# Reading a nanobody interface with PemK

Our starting design is a nanobody that rests all three CDR loops and part of its framework against the growth inhibitor PemK from Flavobacteriaceae. Every structure and binding effect here is computed rather than measured.

Target sequence: MAFQRGDIVMVYFDLPYSETNDSHPAIIISNEDVYEEDGLYICVMMTSSTNNDKYSFIVTDDMLVKKNNKPFSQVRCHLISNIEHDAIKSGCVNSMKSTSVDRLVARISTVVLS

Starting nanobody: QWQLVESGGGLVQAGGSLRLSCTASGFTTPMKDTAWYRQTAGNEREWVAFIDSDGDANYAKSVKGRFTISRDNAKNTVYLQMNSLKPEDTAVYYCATPFIDLEEDIVKVYWGQGTPVTVSS

Structure prediction before any mutation:
């Protein structure tokens, strides 16, 4: 079953600063055509780190489909990857509301792709 | 200027109680999702308690049943009532709350300067 734009998933990343293949949370920002055509998702890494810089997109409970009741997490706007369906360790653990994904994409455009 | 101020820390004997306050001033909107963290020397900040915009609270396992987070919207203040304090609760306590930065149109998390709590055995 294909994941959708806004889905938050646990992914095996091969990160340049990590020597382990641990799973890490990420949010899917690509539309369904990307998956249908190439079998890939475009995703952006998330973290529970409290560091705040221009690449931080802070996630609050009102942005999520399911109330999380946990301290803030953030999307690391510059840590963008493509992944295959098989790289996803577990199914969708939550989703970001589409209007909040729109704001995330606009922030990526402003601070990364401009 | 936007300001977030913790208060209520101090020295207390084990088994005692303290009430911490986190007051926001200079903000145009009420505090929403708000968290308390604590930090000991040489360690990363540890999450303690969280209250969302609806008033629903959650706690770290180590403090559940002893600590209570609450909010007074009229005073734009979040409280942490700490009961049955233990020496391992000794730390600097920080509050953190998100608000929208109107100039950049993004949500930022603001941190207070911290209030130290010492629990003697």
């Amino acid at each position: 079953m294909a994941f959708q734009r806004g889905d938050i998933v646990m992914v095996y990343f091969d990160l340049p600063y990590s020597e382990t293949n641990d799973s890490h949370p990420a949010i899917i920002i690509s539309n369904e055509d990307v998956y249908e055509e190439d079998g890939l998702y475009i995703c952006v890494m998330m973290t529970s780190s409290t560091n705040n810089d221009k690449y931080s997109f802070i996630v609050t409970d009102d942005m999520l489909v399911k109330k999380n009741n946990k301290p803030f997490s953030q999307v690391r706007c510059h840590l963008i990857s493509n992944i295959e369906h098989d790289a996803i360790k577990s199914g969708c653990v939550n989703s970001m509301k589409s209007t909040s994904v729109d704001r995330l994409v606009a922030r990526i455009s402003t601070v990364v792709l401009s | 200027q936007w300001q977030l101020v913790e208060s209520g820390g101090g020295l207390v004997q084990a088994g005692g109680s303290l009430r911490l306050s986190c007051t926001a001033s200079g903000f145009t909107t009420p505090m929403k999702d708000t968290a308390w963290y604590r930090q000991t020397a040489g360690n990363e900040r540890e999450w303690v308690a969280f209250i969302d915009s609806d008033g629903d609270a959650n706690y770290a396992k180590s403090v559940k049943g002893r600590f209570t987070i609450s909010r007074d919207n009229a005073k734009n203040t979040v409280y942490l009532q700490m009961n049955s304090l233990k020496p391992e609760d000794t730390a600097v306590y920080y509050c953190a709350t998100p608000f929208i930065d109107l100039e950049e149109d993004i949500v930022k998390v603001y941190w207070g300067q911290g209030t130290p709590v010492t629990v003697s055995s």

Numbering is sequential along each chain, not by antibody convention. The binder's CDR2 meets the target loop from Lys67 to Pro71, while CDR1 and CDR3 share target Phe72. CDR3 also reaches target Ile58 and the helix bearing Arg107. Each design is compared with the parent sequence, the best so far.

## 1. T34S and F50W

Binder Thr34 grazes target Phe72, while binder Phe50 lies against target Asn69, Lys70 and Pro71. Are T34S and F50W tolerated without loss of affinity?

Yes, and predicted affinity even improves, so both carry forward. Ser34 makes no lasting contact, while Trp50 adds target Asp61 and Asn68. The broader ring may help, but this pair cannot tell us which mutation matters.

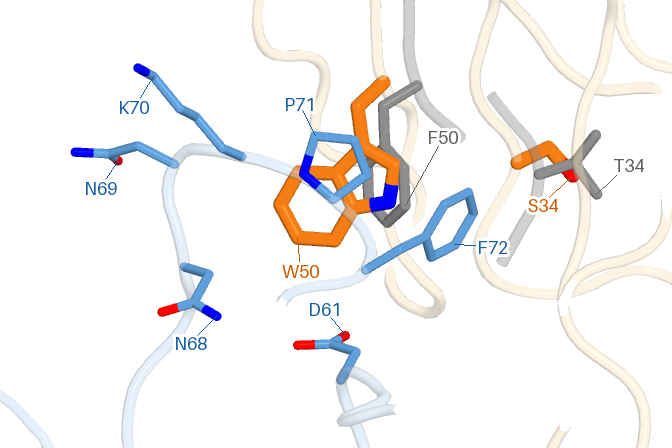
T34S and F50W beside target Asp61 and Asn68 to Phe72, with old side chains gray, new ones orange and target residues blue. Each close-up shows one of several predicted models, with close polar atoms joined by dashes; the text goes by what most predictions agree on, which may be fewer bonds.

## 2. A35M

In CDR1, Ala35 sits against target Pro71 and Phe72. Does A35M compromise binding relative to the parent sequence?

Yes, predicted binding suffers badly. Met35 touches only Phe72, and neighboring binder residues lose contacts along that loop. There is probably too little room for a long side chain.

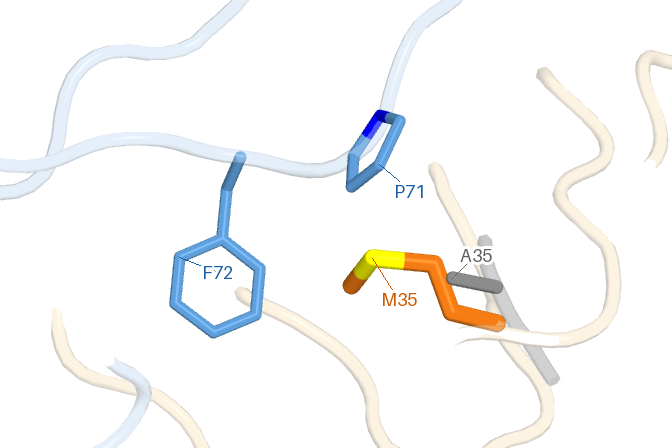
A35M beside target Pro71 and Phe72.

## 3. W50L

Binder Trp50 spans target Asp61 and Asn68 to Pro71. Is W50L a gain, a loss or a wash?

A predicted loss. Leu50 retains only Pro71, suggesting that covering this loop takes a broad aromatic face.

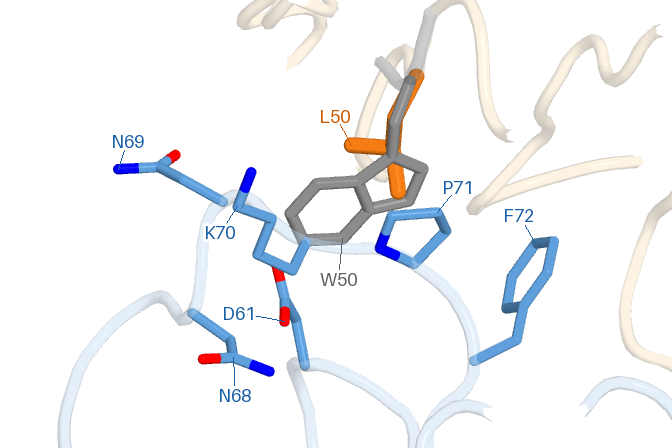
W50L beside target Asp61 and Asn68 to Phe72.

## 4. V107R

In CDR3, Val107 rests on target Ile58. Is V107R tolerated?

No, predicted affinity falls. The new arginine hydrogen-bonds to target Thr60 and forms a salt bridge with Asp62, but leaves Ile58. These polar contacts, which compete with water, apparently cannot replace the hydrophobic one.

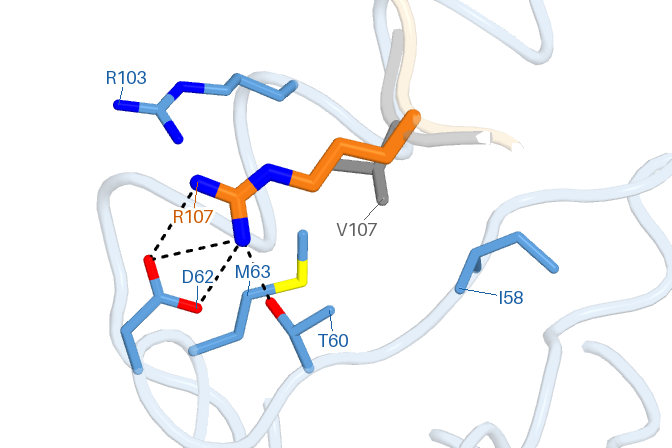
V107R near target Ile58, Thr60 and Asp62.

## 5. I100E

Ile100, also in CDR3, has no steady partner. Does I100E compromise binding?

No, it is a predicted improvement and joins the parent sequence. Glu100 forms a salt bridge with target Arg103, as does binder Asp105 now. An idle position seems to gain a complementary charge without sacrificing packing.

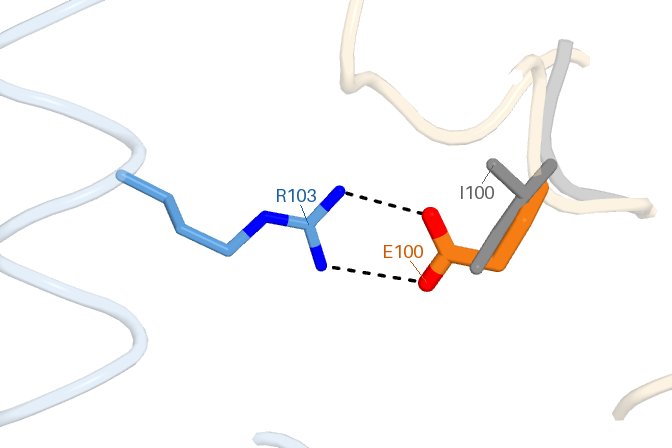
I100E beside target Arg103.

## 6. N58L and I106Q

Binder Asn58 hydrogen-bonds to the backbone of target Asn69, and binder Ile106 leans on target Arg107. What do we expect of N58L with I106Q: gain, loss or wash?

A computed loss. Leu58 touches Asn69 but loses the hydrogen bond, while Gln106 gains one to Arg107. Binder Trp50 also sheds loop contacts. Either mutation could be responsible.

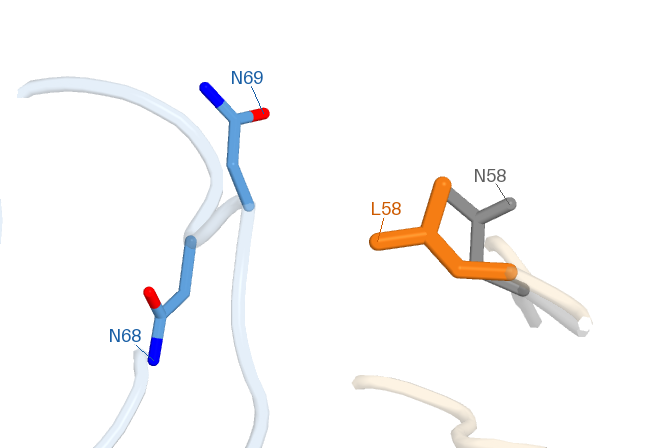
N58L beside target Asn68 and Asn69.

## 7. V109Y

In CDR3, Val109 touches target Ile58 and Phe72. Can V109Y be made without losing affinity?

No, modelled affinity drops. Tyr109 keeps the same partners, so they do not explain the result. Its bulk may shift the binder, since some CDR2 contacts disappear.

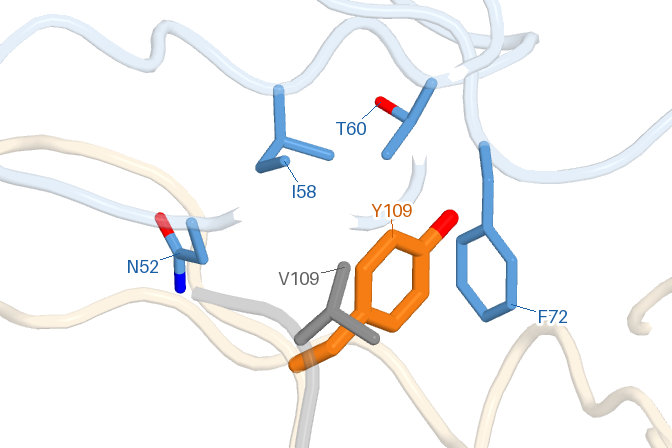
V109Y near target Ile58 and Phe72.

## 8. D105R and I106V

Binder Asp105 holds target Arg103 through a salt bridge and a backbone hydrogen bond, while binder Ile106 meets target Arg107. Do D105R and I106V compromise binding?

Yes, predicted binding weakens. Val106 still meets Arg107, but Arg105 only brushes Arg103. Charge reversal is the likelier cause, though it is not isolated.

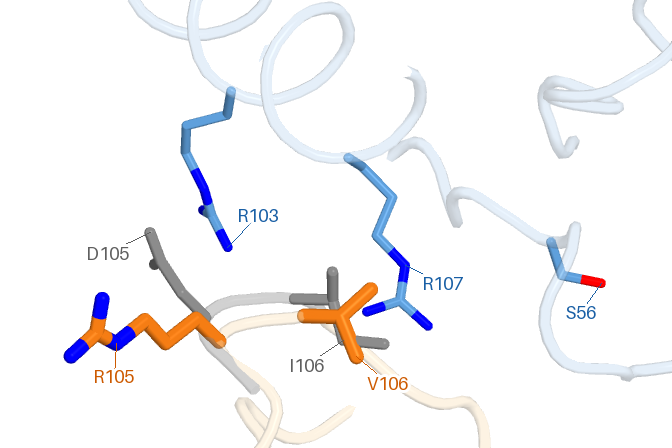
D105R and I106V near target Ser56, Arg103 and Arg107.

## 9. D52M and V107M

Binder Asp52 pairs with target Lys67 but lies near the like-charged Asp61. Binder Val107 touches target Ile58. Do D52M and V107M bring a gain, a loss or a wash?

A predicted loss. Met52 rests on Lys67 without a salt bridge, and Met107 adds target Thr60. The lost charge pair or the extra bulk could be to blame.

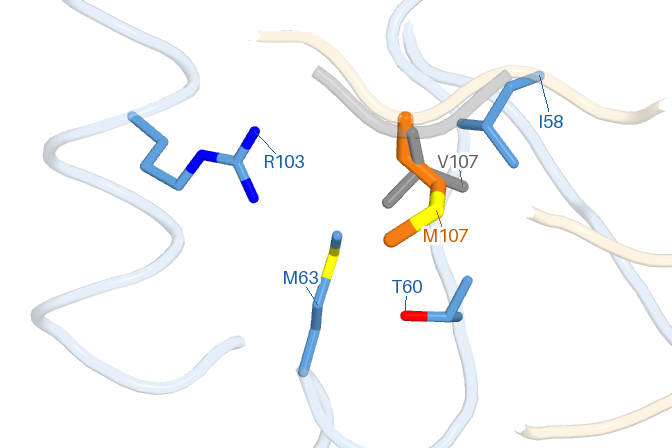
V107M near target Ile58, Thr60 and Met63.

## 10. A35P

In the current parent sequence, Ala35 only skims target Phe72. Is A35P tolerated?

No, computed affinity declines. Pro35 settles against Phe72, but binder Tyr37 loses target Pro71 and binder Trp50 loses target Asn68. Methionine did the same, which suggests that larger residues here disturb their neighbors.

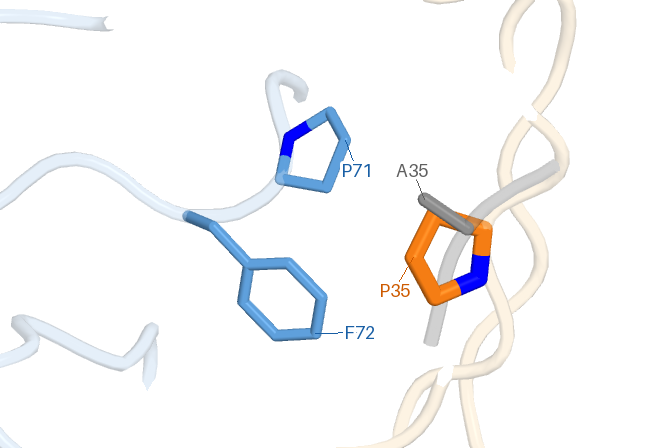
A35P beside target Pro71 and Phe72.

## 11. P98A

In CDR3, Pro98 contacts target Thr60 and Phe72. Does P98A compromise binding?

No, predicted binding improves, and the mutation is kept. Ala98 touches only Phe72, so the contacts offer no explanation. Perhaps removing proline's backbone constraint lets CDR3 settle better.

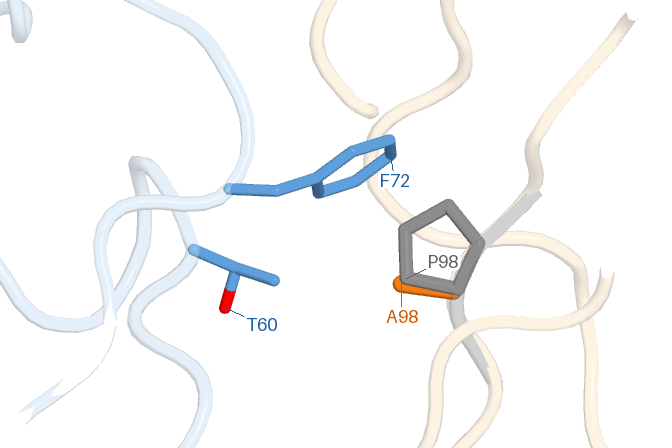
P98A beside target Thr60 and Phe72.

## 12. S34I

In CDR1, Ser34 hardly reaches target Phe72. A quick check on S34I: gain, loss or wash?

A predicted wash, so serine stays. Ile34 is just as peripheral, suggesting that this side chain contributes little directly.

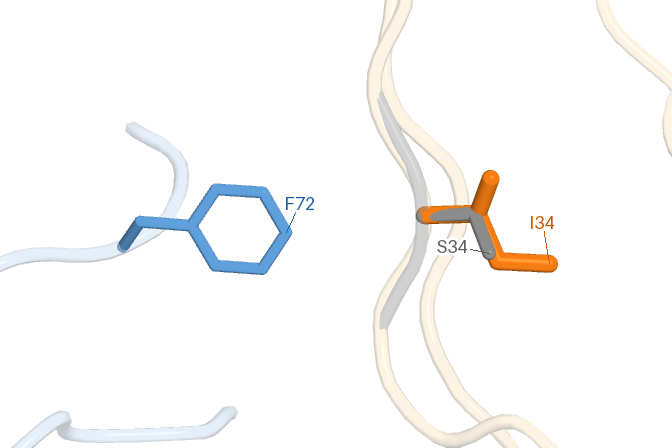
S34I near target Phe72.

## 13. D33Q and E100R

Binder Asp33 touches target Thr60 and Phe72 and hydrogen-bonds to the backbone of Asp61, despite their like charges. Binder Glu100 pairs with target Arg103. Are D33Q and E100R tolerated?

No, predicted affinity falls. Gln33 keeps those contacts and adds a hydrogen bond to the backbone of target Pro71, but Arg100 now faces Arg103. Repulsion there is plausible, though we cannot separate the two effects.

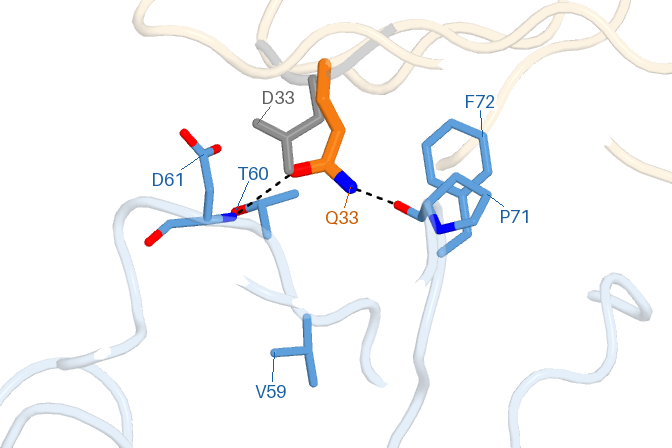
D33Q among target Thr60, Asp61, Pro71 and Phe72.

## 14. W50F

Binder Trp50 now covers target Asp61, Asn68, Lys70 and Pro71. Does the reversion W50F compromise binding?

No, predicted binding roughly matches the parent sequence, which keeps tryptophan. Phe50 covers a similar patch, trading Asn68 for Asn69. Either aromatic ring seems to serve, so we should not credit the first design's gain to tryptophan alone.

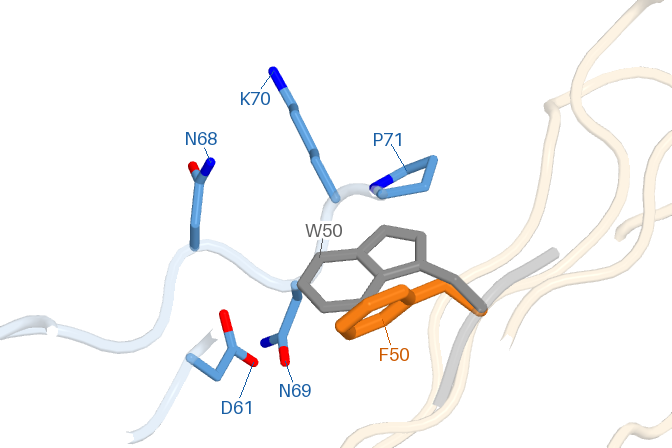
W50F beside target Asp61 and Asn68 to Pro71.

## 15. W50F and D52N

Binder Trp50 lies on that same patch, and binder Asp52 sits by target Asp61 and Lys67. Is W50F with D52N a gain, a loss or a wash?

A computed wash, and neither is kept. Phe50 sits as before. Binder Asn52 loses the Lys67 salt bridge but hydrogen-bonds to target Asp61 and Asn69. Those bonds and the relief of repulsion probably balance the loss.

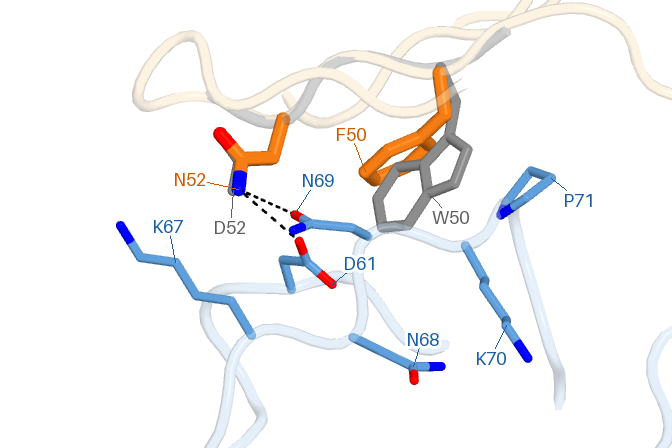
W50F and D52N beside target Asp61 and Lys67 to Pro71.

## 16. D33K and I106D

Binder Asp33 bonds to the backbone of target Asp61, and binder Ile106 lies along target Arg107. Does affinity hold up under D33K and I106D?

No, it is predicted to fall sharply. Lys33 forms a salt bridge with Asp61, and Asp106 with Arg107, yet binder Ala35, Trp50 and Asp52 all lose packing contacts. Together, the new charge pairs seem to come at the cost of fit.

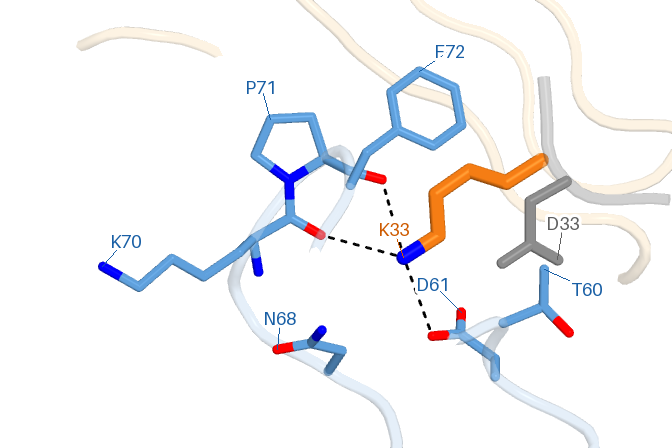
D33K among target Asp61, Lys70, Pro71 and Phe72.

## 17. D56E

In CDR2, Asp56 forms a salt bridge with target Lys67. Does D56E compromise binding?

No, modelled binding is about level, and aspartate stays. Glu56 touches Lys67 without the bridge, which may be dispensable because binder Asp52 also pairs with that lysine.

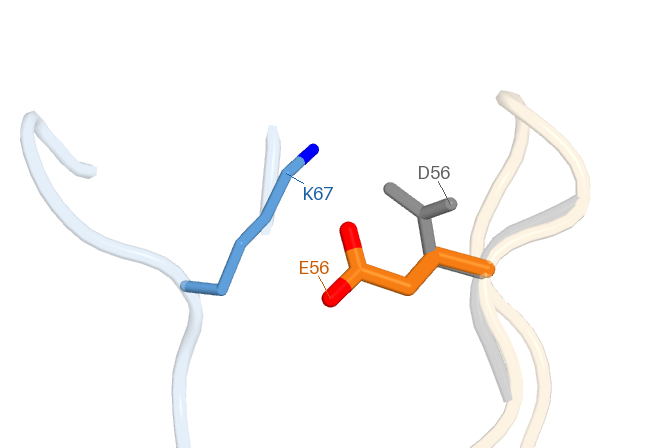
D56E beside target Lys67.

## 18. D33T and I106Q

Binder Asp33 meets target Thr60, Asp61 and Phe72, while binder Ile106 rests on target Arg107. D33T with I106Q: gain, loss or wash?

A predicted loss. Thr33 touches target Pro71 and Phe72 without the backbone hydrogen bond. Gln106 makes only glancing contacts, and binder Glu104 loses its salt bridge to Arg107. Either site could account for the decline.

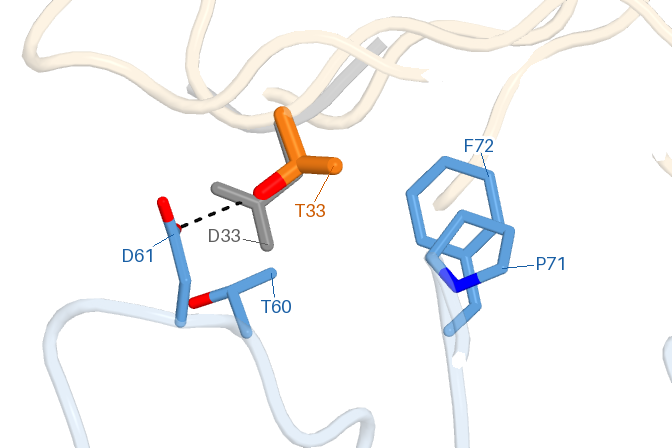
D33T among target Thr60, Asp61, Pro71 and Phe72.

## What does PemK want from a binder?

The best of the series is design 11, which carries T34S, F50W, P98A and I100E and is predicted to bind far better than the start.

Final nanobody: QWQLVESGGGLVQAGGSLRLSCTASGFTTPMKDSAWYRQTAGNEREWVAWIDSDGDANYAKSVKGRFTISRDNAKNTVYLQMNSLKPEDTAVYYCATAFEDLEEDIVKVYWGQGTPVTVSS

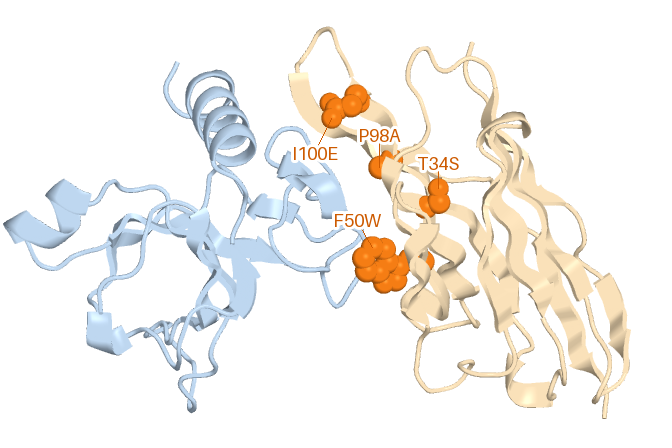
The final complex, with the target pale blue, the binder pale orange and side chains that differ from the start as orange spheres.

Around target Pro71 and Phe72, the predictions favor an aromatic ring at binder position 50 and alanine at 35 and 98. Against target Ile58, they favor compact valines at binder positions 107 and 109.

They also favor acidic binder residues at 100 and 105, facing target Arg103. Binder Asp33 and Ile106 look worth keeping, although they and Asp105 are changed only in paired mutations. Binder positions 34 and 56 allow some latitude, and 52 accepts asparagine.

The predictions argue against bulk at binder positions 35 and 109, positive charge facing target Arg103, and salt bridges gained at the expense of close packing.